The target is a YceI family protein from Maribellus: MKKVNFKYLIFSILLLSVQAISTASTPFYLDKTTSKITILGTSSVHDWEIKVSDFNCDAAIQLGENKQASVSDVHVVCEVKNIESDNRIMTNKTYKALDGDKHPQIQFKASETTTVSPGSEASIKGKLTIAGQTREISLPFTLVAENGQMVKIAGKVPLKMSDFKIEPPTAMMGALKTGDAIEIAYEIILKTK

The starting binder is a 63-residue miniprotein: SPDEGDPSPEGARRRAARRRRQAATRKKARARLRRLKANPKSDADLEEIEDIMFHLGLKPGES

Structure prediction before any mutation:
């Protein structure tokens, strides 16, 4: 008596199909109008905020069946000249402190692939280069995929200016100091074409 | 901050001392800002005005 278990044959074919789909990555492109990077810091008497007025962000994102995402090939580039305060002197001091003439770009390049599930925070390791100094950091983030064609990525990462040999700006003969610790807040919208 | 996380009387005293130091620094910075705005004598004075305004959290045109 021959019994053909057709269910196992169908499952085998479906497993092969799912594996092929799950290995595909789609390039996602930055929506500059809705995306923002903000630098948050302190001073002797007040908290301050500086905006990154323009930047590029590329990533390869693989969206899974359970809304889990695989994130790889992350590359963020910012021109130092696009780090702008409402205070023009602080914009110029920031440019000088970051050695903008010699090192006109800030870059983050991911060194790994990571996965993120809905409702969870993930992180991605990479190398951050500022003012000619390169440090490995982990970027924490959440990711929400909408309609399969757009992802929203959000997070905050603490940094210290001294870790990159950057001198925090001062005023009044050092009586007013910016704090060494800063926080980079990002809200990134990426879309397929 | 470490001071914010300590609920003891010692932590409360440290937070109060920090607030007093910040208030004194703010008062000195505002006084210097007023003097510089009244009679700026150089480009360095104009630069210092903007530096102090940044540290005080003042936007252009605020006082």
């Amino acid at each position: 008596m021959k019994k053909v278990n057709f269910k196992y044959l169908i499952f085998s074919i479906l497993l092969l199909s799912v594996q092929a789909i799950s290995t595909a990555s789609t390039p996602f492109y930055l929506d500059k109008t809705t995306s923002k990077i903000t630098i948050l810091g302190t001073s002797s008497v007040h908290d301050w905020e500086i905006k990154v007025s323009d930047f590029n962000c590329d990533a390869a994102i693989q969206l899974g069946e359970n809304k889990q995402a695989s994130v790889s090939d992350v590359h963020v580039v910012c021109e130092v000249k696009n780090i702008e305060s409402d205070n023009r002197i602080m914009t110029n001091k920031t440019y000088k402190a970051l050695d903008g003439d010699k090192h006109p770009q800030i870059q983050f390049k991911a060194s790994e692939t990571t996965t993120v599930s809905p409702g969870s925070e993930a992180s991605i390791k990479g190398k951050l280069t500022i003012a000619g100094q390169t440090r490995e950091i982990s970027l924490p983030f959440t990711l929400v995929a909408e309609n399969g064609q757009m992802v929203k990525i959000a997070g905050k990462v603490p940094l210290k200016m001294s870790d990159f040999k950057i001198e925090p700006p001062t005023a009044m003969m050092g009586a007013l100091k910016t704090g060494d610790a800063i926080e980079i807040a990002y809200e990134i919208i990426l879309k397929t074409k | 901050s470490p001071d914010e996380g300590d609920p003891s009387p010692e932590g409360a005293r440290r937070r109060a001392a920090r607030r007093r130091r910040q208030a004194a620094t703010r008062k000195k910075a505002r006084a210097r800002l007023r003097r510089l705005k009244a009679n700026p004598k150089s480009d360095a004075d104009l630069e210092e005005i903007e530096d102090i305004m940044f540290h005080l959290g003042l936007k252009p045109g605020e006082s």

The site on the target has three parts: a strand and loop running from T42 to D47, a loop and helix from D86 to K93, and a largely nonpolar loop from P169 to T178. The binder has two helices and begins with no reliable placement on the target. All structures and changes in binding here are predictions, not measurements.

Trial 1 is K59R, which likely leaves complex formation unaffected. The change keeps a positive charge in the binder's tail loop, and the binder still finds no definite position.

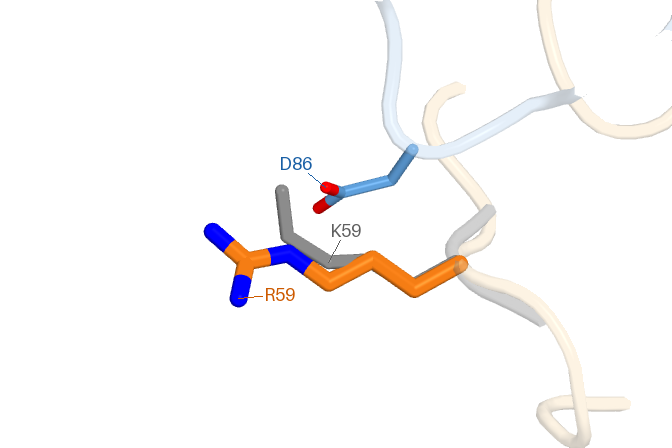
K59R near target D86, with the old side chain in gray, the new one in orange and target residues in blue. Dashes in these pictures mark polar contacts in a single prediction; a bond that most other predictions lack is treated as absent in the text.

In trial 2, D51A produces no net change in predicted binding. Removing this negative charge from the second helix leaves the placement uncertain.

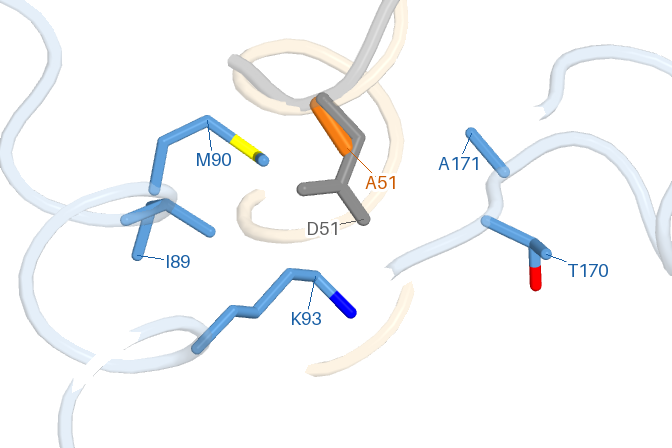
D51A with target I89, M90, K93, T170 and A171.

Trial 3, T25I, brings no computed advance on the best design so far. Isoleucine makes this spot on the first helix more hydrophobic, but neither version docks convincingly.

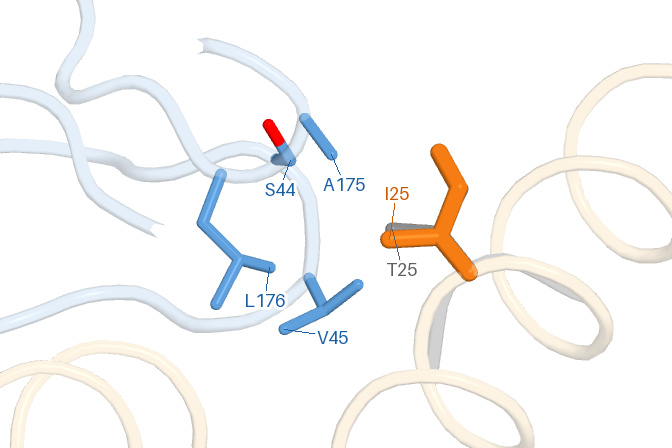
T25I with target S44, V45, A175 and L176.

Carrying Q22T/K28H/E47L in trial 4, the binder is expected to attach about as firmly as before. Two side chains shorten on the first helix and an acid turns nonpolar on the second, with no dependable contacts to show for it.

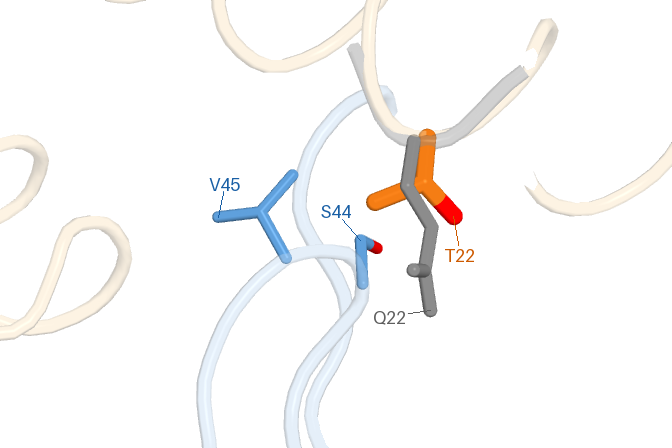
Q22T with target S44 and V45.

In trial 5's R13A variant, modelled recognition of the target is about equal to that of the start. Trimming this arginine from the first helix does not settle the binder into place.

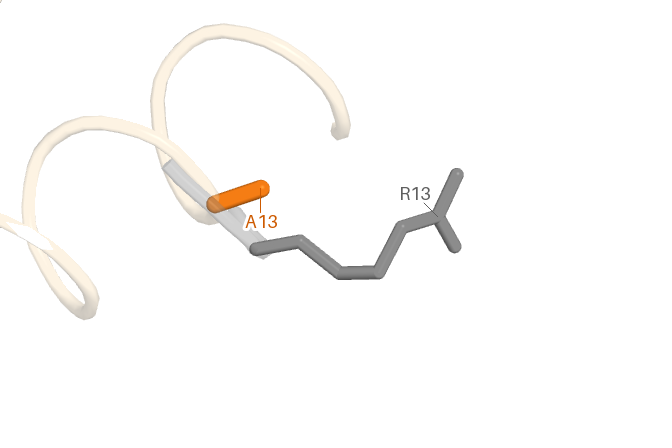
R13A, with no target residue close enough to draw.

Trial 6 applies R26N, which is predicted to be neutral for binding. A short amide replaces a long, charged side chain on the first helix, and the docking stays unresolved. The starting sequence remains the best design so far.

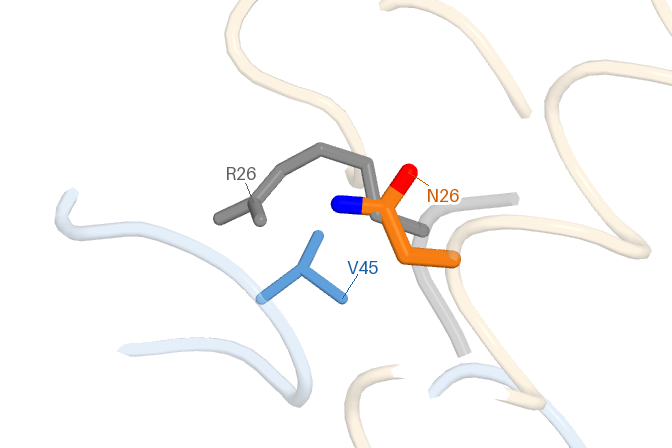
R26N with target V45.

Trial 7 is E47L alone, which likely favors complex formation by a wide margin. The binder now takes a definite position, yet L47 makes no lasting contact with the target, so the effect appears indirect. Leucine favors helices, and removing a charge from this acidic stretch may steady the second helix. The same change gave nothing in trial 4, which suggests that Q22T, K28H or both cancelled its benefit. E47L is carried forward.

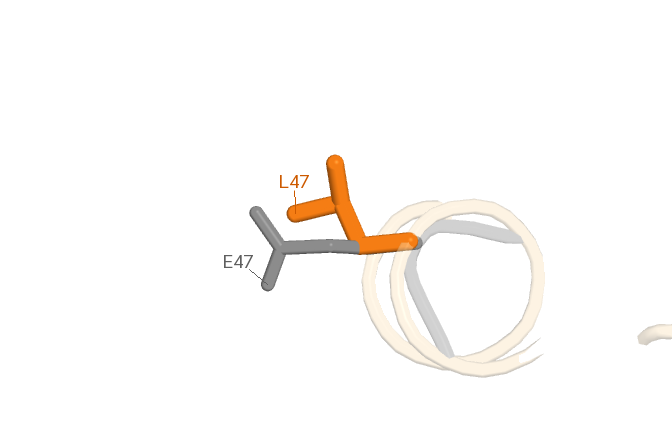
E47L, with the old binder laid onto the new pose and no target residue close enough to draw.

Introduced into this new best design in trial 8, R26F produces a large loss in predicted binding. The binder's R26 lies against target V45 and hydrogen-bonds to its backbone. A phenylalanine side chain cannot make that bond, and the complex loses its defined arrangement. This version of the binder may depend on the bond to hold its first helix in place.

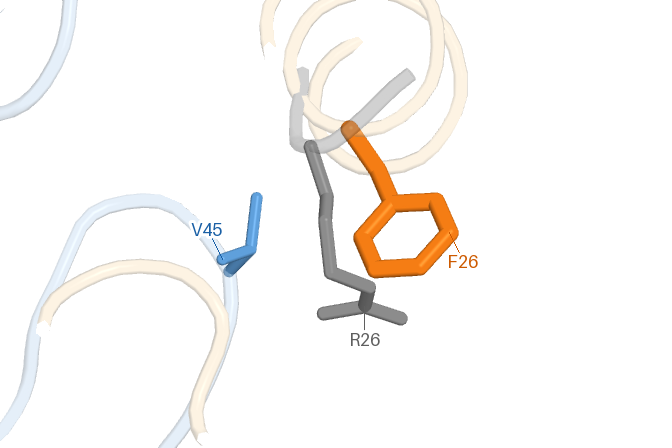
R26F with target V45.

Trial 9, R18Q/R26W/K28E, is a steep computed regression from the best design so far. On the binder's first helix, it gives up R18's salt bridge to target D47, replaces R26 at V45, and reverses the charge of K28, which only grazes target M172. No reliable placement survives, and the blame cannot be pinned on any one change.

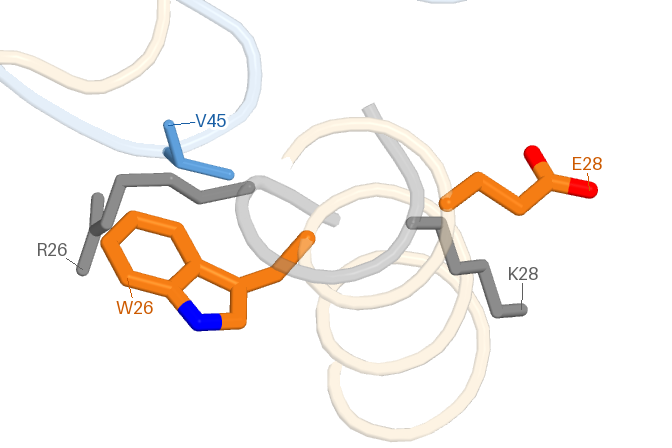
R26W/K28E with target V45.

Carrying L58R in trial 10, the binder is expected to attach far less firmly. L58, in the tail loop, hydrogen-bonds through its backbone to target N87. Arginine could in principle do the same, so the contacts do not explain why the docking becomes uncertain. Perhaps leucine helps shape the loop.

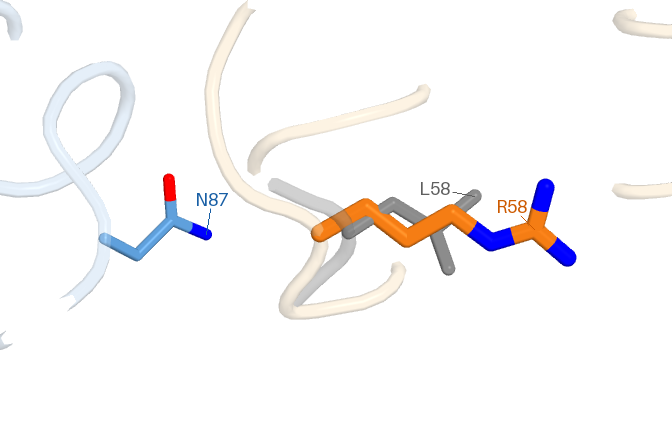
L58R with target N87, the variant laid onto the earlier design's pose.

In trial 11's S8T/Q22R/R35E variant, modelled recognition is improved over the best design so far. Binder Q22 hydrogen-bonds to the backbone of target S43 and rests on S44, V45 and H46. R22 keeps all of this except the S44 contact and adds a salt bridge to target D47. Elsewhere, binder T25 leaves S44 and G57 loses its backbone bond to N87.

Positions 8 and 35 have no persistent target contact before or after. That makes the new salt bridge a plausible source of the gain, though no variant isolates it. All three changes are kept.

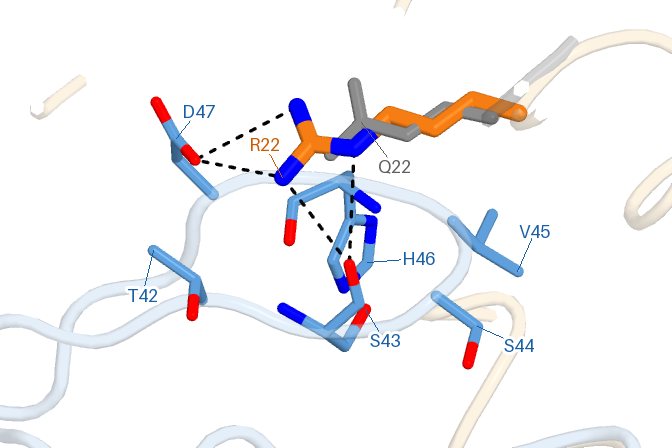
Q22R with target T42 through D47.

Trial 12 applies L58P, which is predicted to be highly detrimental to binding. The backbone bond to target N87 shrinks to a glancing touch, while binder K59 comes off N87 and P60 comes off I89. Proline restricts the backbone and lacks an amide hydrogen, so it may bend the tail away. With arginine also faring badly here, leucine seems to support the loop's fit.

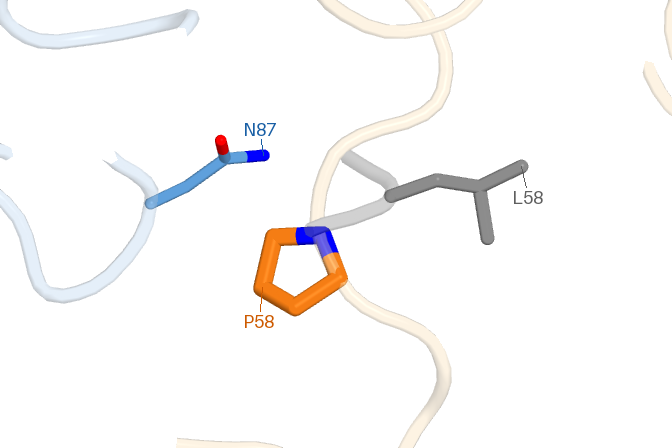
L58P with target N87.

Trial 13 is H55N, which likely disfavors complex formation strongly. H55, on the binder's second helix, nestles among target P169, T170, A171, L176 and K177. The smaller asparagine instead hydrogen-bonds to H46 and touches M172 and L176, as the whole binder shifts.

Binder D51 and F54 gain contacts with target I89 and N87, respectively, but A29 and I52 leave L176, and R26 loses its bond to V45. The histidine ring probably fills a space that sets the binder's position, and new hydrogen bonds do not make up for its loss.

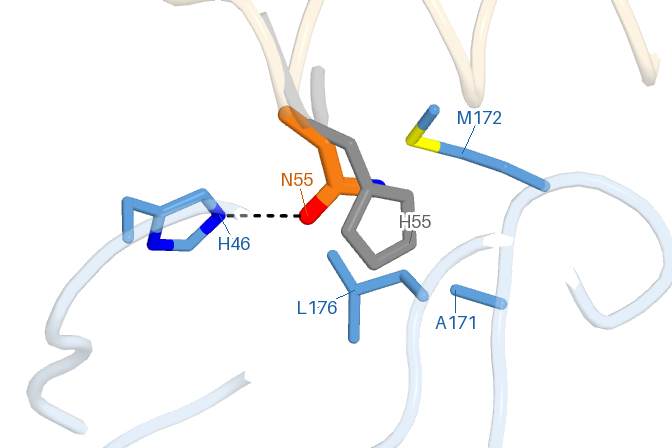
H55N with target H46, A171, M172 and L176, the old binder laid onto the new pose.

Introduced into the best design so far in trial 14, R22F produces a large loss in predicted binding. Phenylalanine can provide neither R22's hydrogen bond to the target's S43 backbone nor its salt bridge to D47, and the binder no longer docks reliably. Glutamine also made the S43 bond, so this position seems to need a long hydrogen-bond donor.

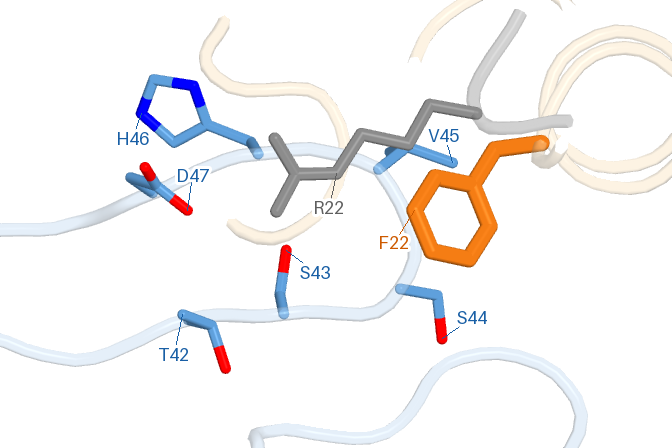
R22F with target T42 through D47.

Trial 15, L56A, is a major computed step back from the best design so far. L56, on the second helix, only brushes target V45 and H46, yet with alanine the placement dissolves. Such light contacts hardly explain the result. The leucine may also brace the binder's own fold.

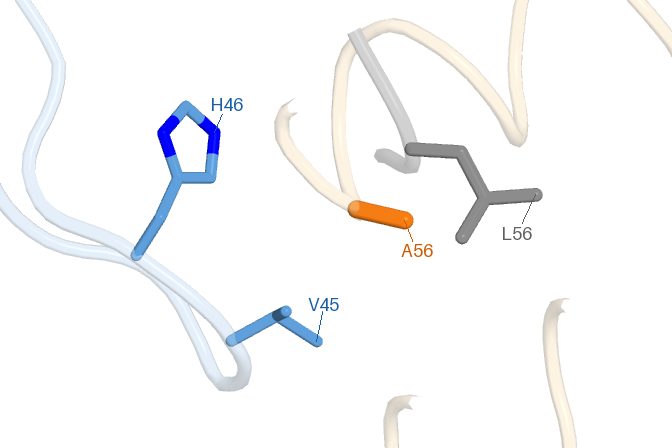
L56A with target V45 and H46.

Carrying D51N in trial 16, the binder is expected to attach more firmly. A salt bridge from the second helix to target K93 becomes a neutral hydrogen bond. Meanwhile, binder E48 gains contact with A171 and a hydrogen bond to the M172 backbone, and H55 loses its T170 contact but bonds to the P169 backbone.

An amide is easier to bury than a charged carboxylate, which may let the helix sit better against this loop while still engaging K93. The neutral result for D51A says little here, since that binder had no settled position. D51N is kept.

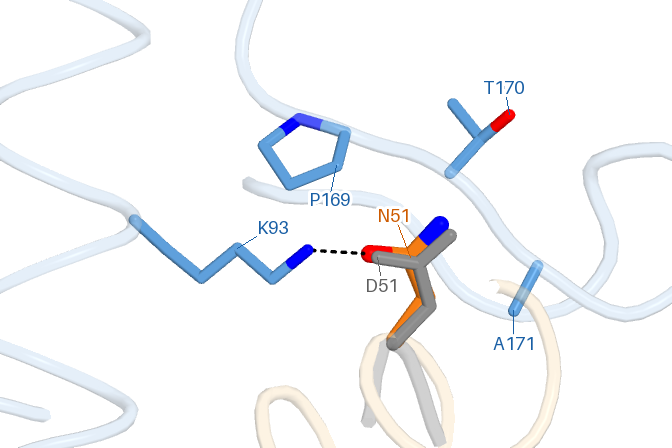
D51N with target K93, P169, T170 and A171.

Trial 17 returns to R26F, and modelled recognition is about equal to that of the best design so far. F26 rests against target V45 in place of arginine's hydrogen bond to that residue's backbone. The change that was so costly in trial 8 is now tolerated, perhaps because the interface has gained other supports around R22 and N51. With no gain from the swap, R26 stays.

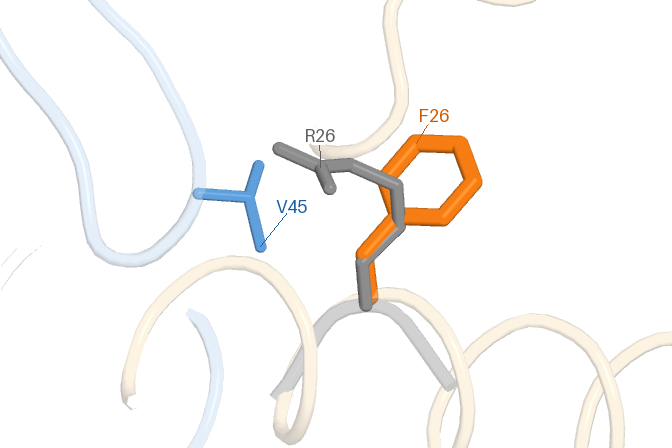
R26F with target V45.

The best design overall is the one from trial 16, carrying S8T/Q22R/R35E/E47L/D51N. It has a confidently modelled interface and is predicted to bind far better than the start: SPDEGDPTPEGARRRAARRRRRAATRKKARARLRELKANPKSDADLLEIENIMFHLGLKPGES

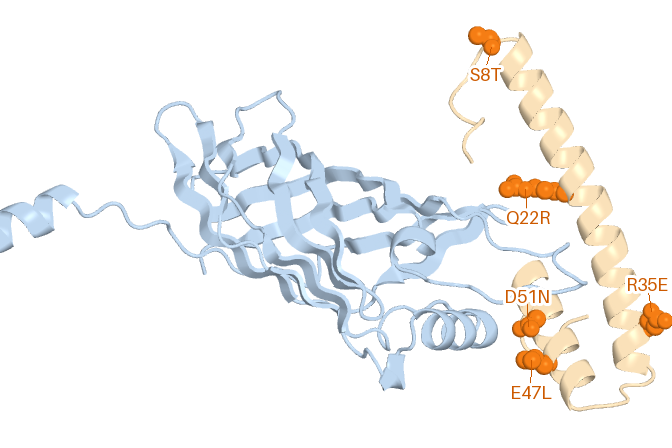
The final complex, with the target in pale blue, the binder in pale orange and side chains that differ from the start as orange spheres.

For this target, the predictions favor a binder that engages all three parts of the site. At target S43 to D47, they favor a long hydrogen-bond donor at binder position 22, with arginine reaching both the backbone and D47. Binder T25 and R26 meet V45, and an aromatic residue at 26 is tolerated only in the more developed interface.

At the target's P169 to T178 loop, they favor the ring of binder H55, with A29 and I52 covering L176 and E48 bonding to the M172 backbone. Along target D86 to K93, binder M53, F54 and P60 supply nonpolar packing, while E50 and K59 form salt bridges with K93 and D86. These packing and salt-bridge roles rest mostly on the modelled structure. At position 51, a neutral amide is preferred to an acid.

The predictions also favor leucine at binder positions 47, 56 and 58, although those side chains make little direct contact with the target. They argue against phenylalanine at 22, shrinking H55 or L56, and arginine or proline at 58.